# A nanobody against the ribonuclease VapC

The starting design is a nanobody that lies against a largely helical face of the bacterial ribonuclease VapC, making most of its contacts through CDR1 and CDR2. All structures and binding effects described here are computational predictions, not measurements.

Target: MIVLDTNVLSELWRLAPDRNVLAWMDAQIVETLFLSAITVAELRFGLAAMPQGKRRTIYQERMEREVLPTFTGRVLPFDLDASKSYADLMARARAEGLAIGKADGYIAATAAARGMIVATRNTRPFQAAGLAVIDPWDR

Starting nanobody: EVQLVESGGGVVQPGGSLRLSCVASRILIMFRDFAWYRQTPGNQRDWLATIEKFGDVDYADSVKGRFTVSRDNAKNTVYLQMNSLRPEDTALYYCRDENGGYWGQGTLVTVSS

Co-folded model of the target and the binder:
């Protein structure tokens, strides 16, 4: 079971997505892929912050009508179990002098509470959180 | 395994119309650019049209005005509407995922009187 970080989904919407990312995604079974509610919030915010226009409308409609329904039942909430994991991993990182941003910490805690792997280009914060991490850009 | 399945081919008279479908599995076409190609025996595959993930379409001159590509991301399907068909359009028609490089097995279109 793998939690996709924001940058993995964003890559798939680029004009020319990285071939390693596409190959990695094509090797996965969709039902084993999960999103954090924090990732969904980041994606929705990024779209809402775009200038008003046709592009913003298309992307928002695809997010709400295509992407989210694909992950029905697989968008993980930040719950009380995740809050315990967040406190533990953020306190440990602080004690070790490791930097983890709040959003990355929330995503990491969501994955950690469920024993899940994180797929991301930005591996360092999740490794610092003590998670198993996949970099789909890496061979 | 990723699979692209074309359908809708058949026999049609000159001037007729057909609508081809390409249904994808194991990939989400909302992230993919797709193209249609065709092939006659003994020849290489000819590019016909490309539909980008965000809807922009480019056509080969030989089919411009007669063929229309569209997509339905919810059904994970790409379409080729072929109008004003000519005997020269007789071919095996393929869809291709232009980002992943996957091909369908093709659907035969025969235009004859």
């Amino acid at each position: 079971m793998i939690v996709l970080d924001t940058n993995v989904l964003s890559e798939l919407w680029r004009l020319a997505p990285d071939r390693n990312v596409l190959a990695w995604m094509d090797a996965q079974i969709v039902e084993t892929l999960f999103l954090s509610a924090i990732t969904v919030a980041e994606l929705r915010f990024g779209l809402a912050a775009m200038p008003q226009g046709k592009r913003r409308t298309i992307y928002q409609e695809r997010m709400e009508r295509e992407v989210l329904p694909t992950f029905t039942g697989r968008v993980l909430p930040f719950d009380l179990d995740a809050s315990k994991s967040y406190a533990d991993l953020m306190a440990r990182a602080r004690a070790e002098g490791l930097a983890i941003g709040k959003a990355d910490g929330y995503i990491a805690a969501t994955a950690a509470a469920r024993g899940m792997i994180v797929a991301t280009r930005n591996t360092r914060p999740f490794q610092a959180a003590g998670l198993a991490v996949i970099d789909p850009w890496d061979r | 395994e990723v699979q692209l399945v074309e359908s809708g081919g058949g026999v049609v008279q000159p001037g007729g119309s057909l609508r081809l479908s390409c249904v994808a599995s194991r990939i989400l076409i909302m992230f993919r650019d797709f193209a249609w190609y065709r092939q006659t025996p003994g020849n290489q595959r000819d590019w016909l049209a490309t539909i980008e993930k965000f809807g922009d379409v480019d056509y080969a001159d030989s089919v411009k005005g007669r063929f229309t590509v569209s997509r339905d991301n919810a059904k994970n399907t790409v379409y080729l509407q072929m109008n004003s068909l000519r005997p020269e359009d007789t071919a095996l028609y393929y869809c291709r995922d232009e980002n992943g490089g996957y091909w369908g097995q093709g659907t035969l279109v025969t235009v004859s009187s």

Residues are numbered sequentially along each chain, not by an antibody scheme. In CDR1, Phe31 rests on the target's Leu9, Leu12 and Trp13, while Leu28 and Met30 cover target Thr70, Glu66 and Val67. In CDR2, Lys53 and Phe54 also meet target Trp13. The target's Asp26 forms a salt bridge with the binder's Arg32 and a hydrogen bond with its Tyr102. Each candidate is made from the running best and compared with it.

## Met30 to Arg and Lys53 to Ile

This pair of replacements seems to hurt predicted binding badly. Met30 in CDR1 ordinarily lies on target Glu66 and Val67, and Lys53 in CDR2 hydrogen-bonds to the backbone of target Arg14. The candidate has no reliable placement on the target, and the two effects cannot be separated.

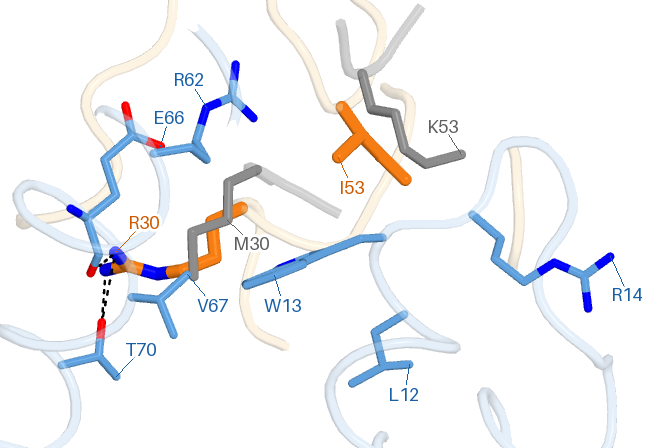
Met30 to Arg and Lys53 to Ile near target Trp13, Arg14 and Glu66, with old side chains gray, new ones orange and target residues blue. These views use one predicted model apiece and draw its polar contacts as dashes; the discussion ignores those that don't recur across predictions.

## Lys53 to Leu

Probably, Lys53 to Leu leaves the binder holding the target far less tightly. Lysine lies along target Trp13 and bonds to the Arg14 backbone, whereas leucine yields no dependable model of the complex. Leucine's side chain cannot hydrogen-bond, which suggests that this position needs a polar tip.

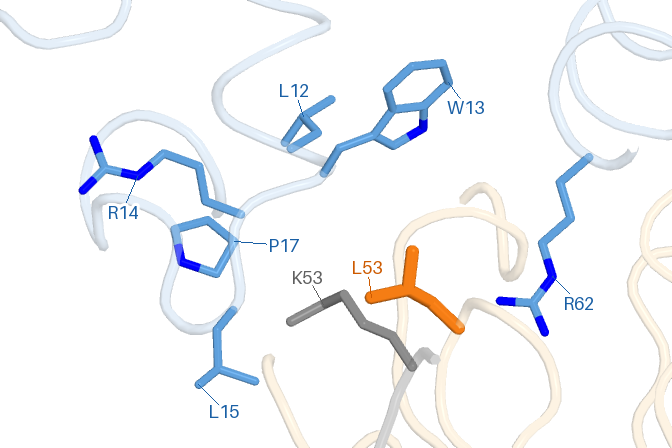
Lys53 to Leu beside target Trp13 and Arg14.

## Phe54 to Leu

With Phe54 to Leu in place, the target is predicted to be engaged better than by the running best. This CDR2 residue gives up target Trp13 but stays against Ile58 and Tyr59. A smaller nonpolar group may sit more comfortably there, though the contacts alone do not explain the gain. Leu54 is carried forward.

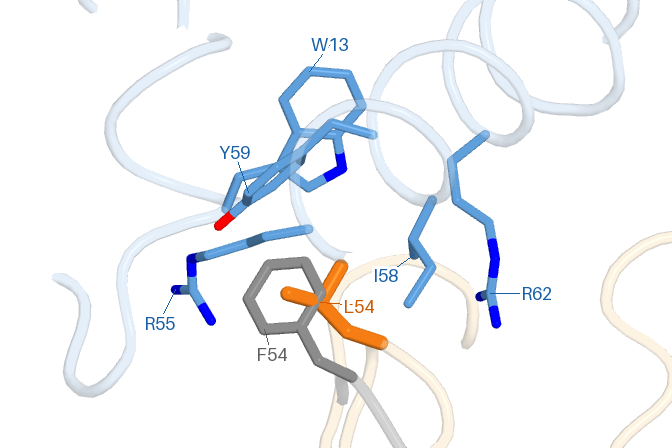
Phe54 to Leu near target Trp13, Ile58 and Tyr59.

## Ile27 to Pro and Tyr102 to Arg

These replacements seem to hurt modelled binding. In the running best, Ile27 in CDR1 only grazes target Asp26, while Tyr102 in CDR3 rests on it and hydrogen-bonds to it. The candidate settles into no clear binding mode. Proline may distort its loop, or arginine may substitute poorly for the ring.

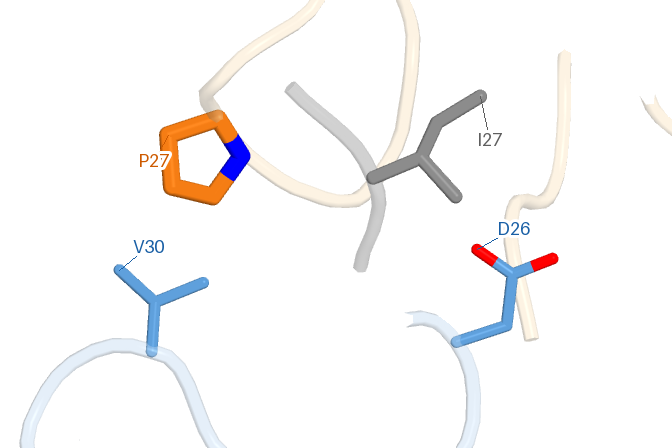
Ile27 to Pro near target Asp26 and Val30, with the variant overlaid on the earlier design's pose.

## Phe31 to Asn and Asp33 to Asn

These two CDR1 replacements probably leave the binder holding the target far more weakly. Phe31 covers target Leu9, Leu12 and Trp13, while Asp33 just brushes target Leu15. The new complex cannot be modelled with confidence. Losing the ring from a hydrophobic patch is a plausible cause, although it is not isolated here.

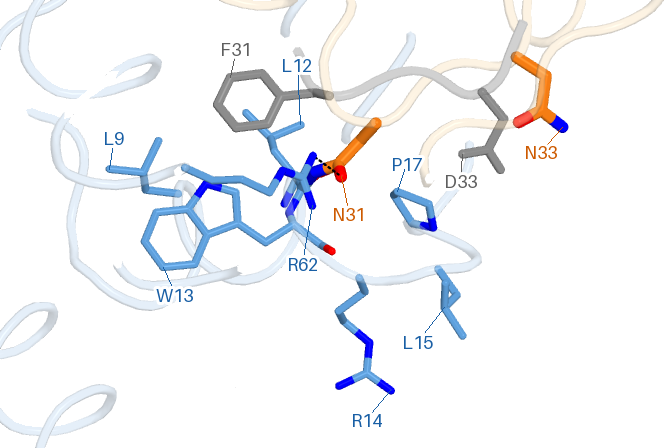
Phe31 to Asn and Asp33 to Asn near target Leu12, Trp13 and Leu15.

## Leu28 to Phe and Gly100 to Leu

With this pair in place, computed engagement of the target is better than for the running best. Phe28 in CDR1 retains leucine's contacts with target Val30 and Thr70. In CDR3, where glycine makes no lasting contact, Leu100 reaches target Arg19, Leu22 and Ala23. The binder's Met30 also gains a backbone hydrogen bond to target Arg62, while Phe31 leaves target Leu9. Extra nonpolar burial may explain the gain, but neither replacement is tested alone. Both are kept.

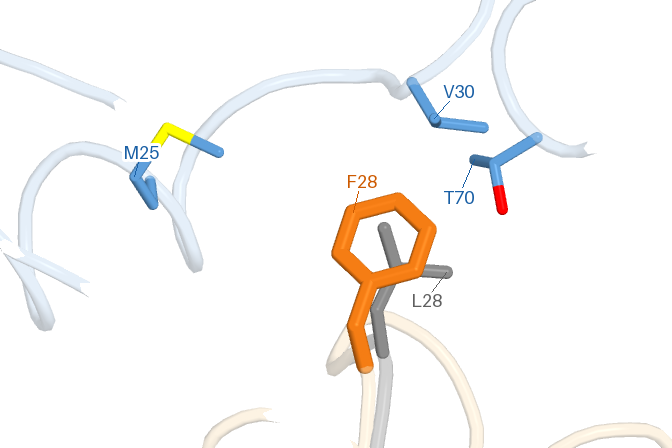
Leu28 to Phe beside target Val30 and Thr70.

## Arg32 to His and Asp33 to Asn

This CDR1 pair seems to do great harm to predicted binding. His32 still touches target Leu22, but the salt bridge to target Asp26 becomes a hydrogen bond. Asn33, previously out of steady contact, bonds to the backbone of target Leu15. That new bond apparently cannot offset the losses, which include the binder's Met30 bond to target Arg62.

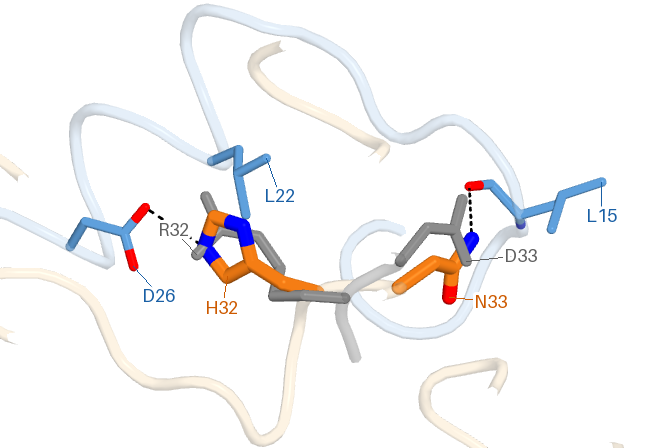
Arg32 to His and Asp33 to Asn near target Leu15, Leu22 and Asp26.

## Leu54 to Glu

Leu54 to Glu probably loosens the binder's hold on the target. Glutamate keeps leucine's contact with target Tyr59 and adds a hydrogen bond to it. Partly burying a carboxylate may cost more in lost hydration than that bond repays.

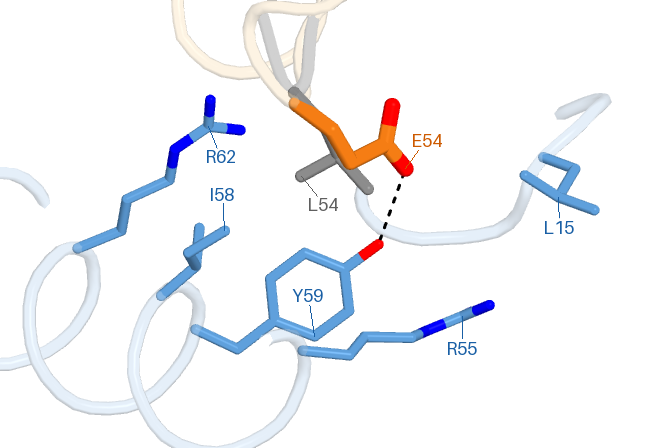
Leu54 to Glu near target Ile58 and Tyr59.

## Glu52 to Asp and Gly55 to Asp

With these CDR2 replacements, the target is expected to be engaged better than by the running best. Position 52 makes no steady contact before or after, but Asp55 forms a salt bridge with target Arg62 where glycine had no partner. The binder's Lys53 gains a bond to the target's Leu12 backbone, and Leu54 gains contacts with target Lys54 and Arg55. Acid suits this basic patch, though the credit belongs to the pair. Both are carried forward.

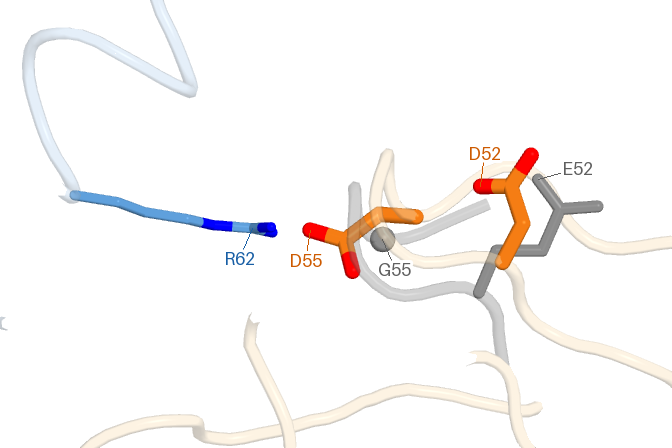
Gly55 to Asp and Glu52 to Asp, shown with target Arg62.

## Arg32 to His and Asp33 to Asn, with the revised CDR2

On this background, the pair appears to hurt modelled binding severely. His32 lies against target Leu22 and Asp26, again trading the salt bridge for a hydrogen bond. Asn33, like the aspartate, hardly meets target Leu15. The new CDR2 contacts evidently do not compensate.

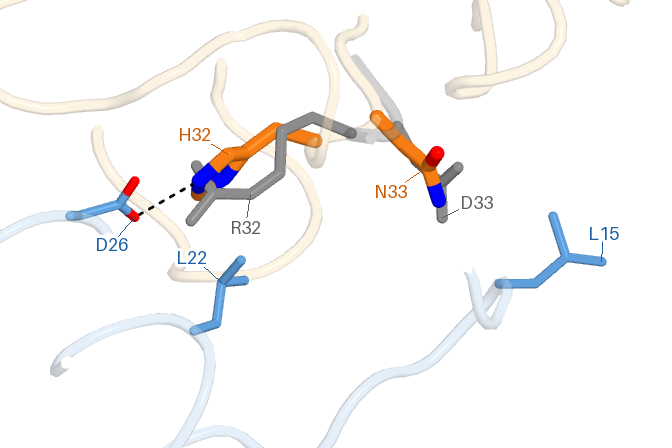
Arg32 to His and Asp33 to Asn beside target Leu15, Leu22 and Asp26.

## Arg32 to His and Lys53 to Ile

Probably, these replacements leave the binder gripping the target much less tightly. Together they remove the arginine that pairs with target Asp26 and the lysine that bonds to the backbone at target Leu12 and Arg14. No trustworthy pose emerges, consistent with losing polar anchors in both CDR1 and CDR2.

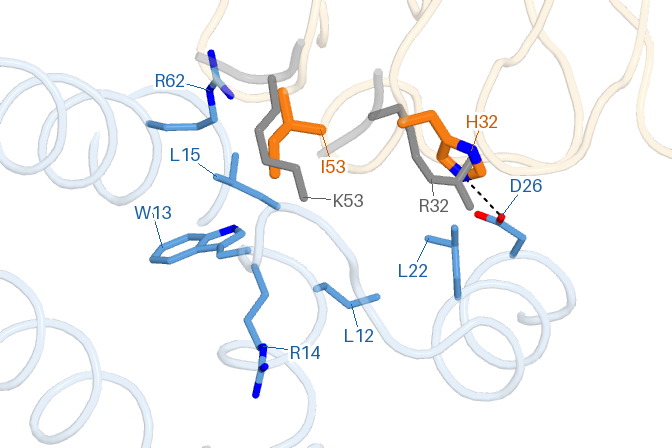
Arg32 to His and Lys53 to Ile near target Leu12, Arg14 and Asp26.

## Arg32 to His

With Arg32 to His alone, predicted engagement is far worse than for the running best. Histidine touches target Leu22 and hydrogen-bonds to Asp26, but forms no salt bridge. The binder's Phe28 shifts from target Thr70 toward Met25 and Asp26, and Met30 loses its bond to target Arg62. This replacement is thus enough for a large loss, probably because histidine is shorter and mostly uncharged.

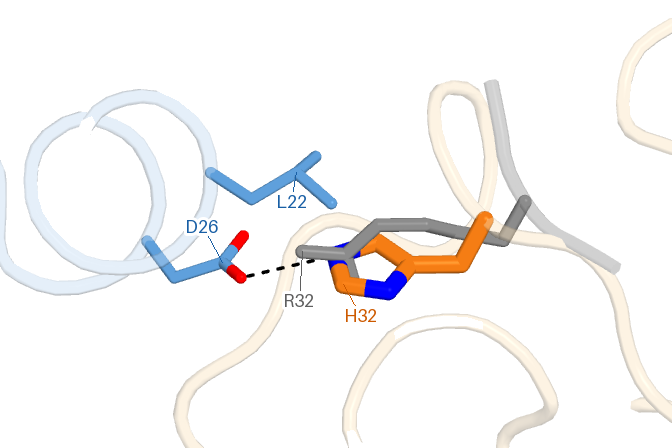
Arg32 to His beside target Leu22 and Asp26.

## Phe31 to Ile

The Phe31 to Ile replacement seems to hurt computed binding. Isoleucine touches target Leu12 and Trp13 just as phenylalanine does, and the binder's Met30 now reaches Trp13 too. No lost contact explains the result, but a broad aromatic ring may fill this patch better than a branched chain.

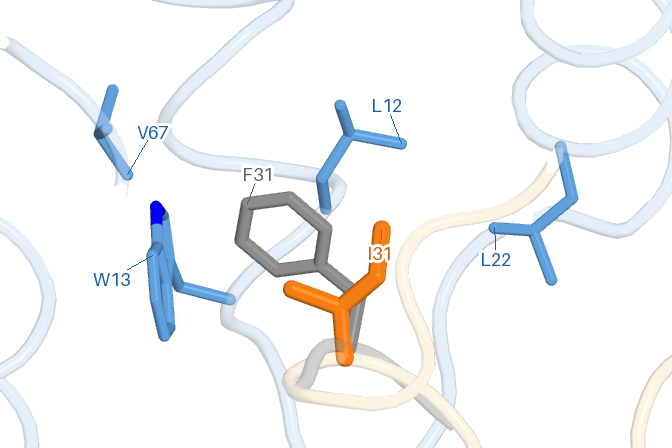
Phe31 to Ile near target Leu12 and Trp13.

## Arg32 to Leu and Asp56 to Ala

This pair probably leaves the binder far more loosely attached. Leu32 loses the salt bridge to target Asp26 and only skims Leu22. In CDR2, Ala56 loses the salt bridge to target Lys54 and makes no steady contact. Since changing Arg32 alone is already costly, the value of Asp56 remains uncertain.

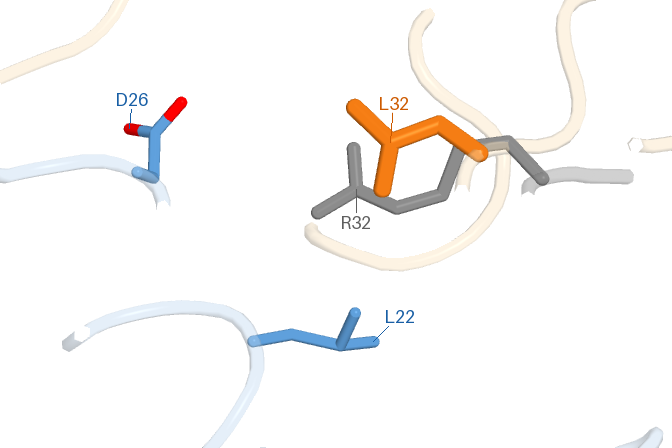
Arg32 to Leu beside target Leu22 and Asp26.

## Arg32 to His and Leu54 to Ile

With these replacements, the target is predicted to be engaged far worse than by the running best. Arg32 ordinarily pairs with target Asp26, and Leu54 nestles against target Arg55, Ile58 and Tyr59. The candidate cannot be placed reliably. His32 could account for the loss, so little is learned about isoleucine.

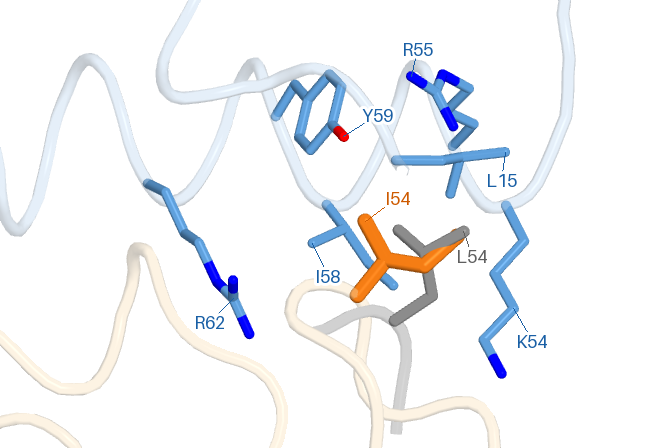
Leu54 to Ile near target Arg55, Ile58 and Tyr59.

## Arg26 to Lys and Leu100 to Arg

These replacements seem to hurt predicted binding greatly. In CDR1, the binder's Arg26 bonds to the backbone of target Asp26, whereas lysine only skirts that area. Arg100 keeps target Leu22 and Ala23 and gains a salt bridge with Asp26, but it loses target Arg19, as does the binder's Asn99. Repulsion between Arg100 and target Arg19 may contribute, though either replacement could be responsible.

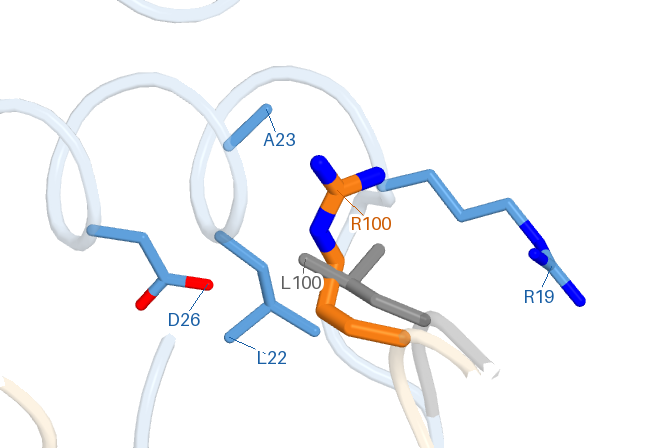
Leu100 to Arg near target Arg19, Leu22, Ala23 and Asp26.

## Phe31 to Ser and Lys53 to Asn

Probably, this pair leaves the binder holding the target less tightly. Ser31 keeps target Leu12 but loses Trp13. Asn53 retains hydrogen bonds to target Arg14 and Arg62 but loses the one to Leu12. Its polar side chain may explain why the loss is milder than with leucine or isoleucine there, although the backgrounds differ.

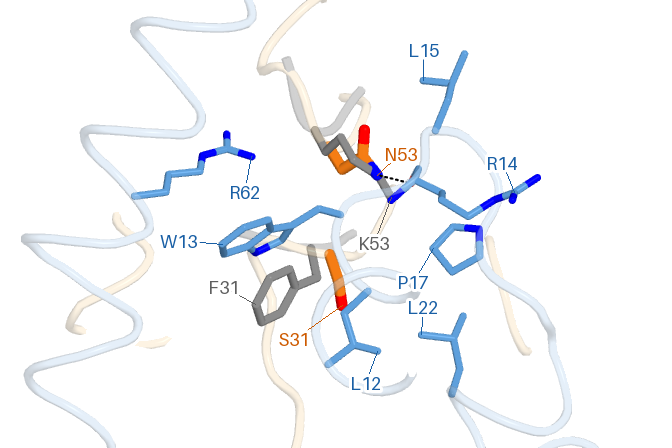
Phe31 to Ser and Lys53 to Asn near target Leu12, Trp13 and Arg14.

## The overall best design

The best design carries Leu28 to Phe, Glu52 to Asp, Phe54 to Leu, Gly55 to Asp and Gly100 to Leu. It is predicted to bind far better than the starting design, with moderate confidence in the modelled interface.

Final nanobody: EVQLVESGGGVVQPGGSLRLSCVASRIFIMFRDFAWYRQTPGNQRDWLATIDKLDDVDYADSVKGRFTVSRDNAKNTVYLQMNSLRPEDTALYYCRDENLGYWGQGTLVTVSS

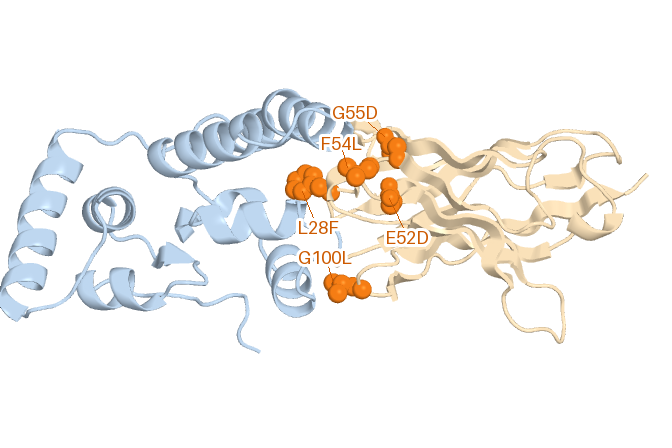
The whole final complex, with the target pale blue, the binder pale orange and side chains that differ from the start as orange spheres.

## What the target wants

The predictions favor two long, basic side chains on the binder: Arg32 to pair with target Asp26, and Lys53 to reach the backbone at target Leu12 and Arg14. Around them they favor nonpolar cover, with aromatic Phe31 on target Leu12 and Trp13, and Leu54 on target Ile58 and Tyr59.

Evidence from paired replacements also supports Phe28 on target Val30 and Thr70, Leu100 on target Leu22 and Ala23, and acidic Asp55 facing target Arg62. The binder's Arg26, Met30, Asp56 and Tyr102 make contacts worth preserving, though none is tested alone.

The predictions argue against histidine or leucine at binder position 32, a purely nonpolar side chain at 53, a smaller one at 31 and glutamate at 54. On this surface, a new hydrogen bond or salt bridge is not by itself a sign of better predicted binding.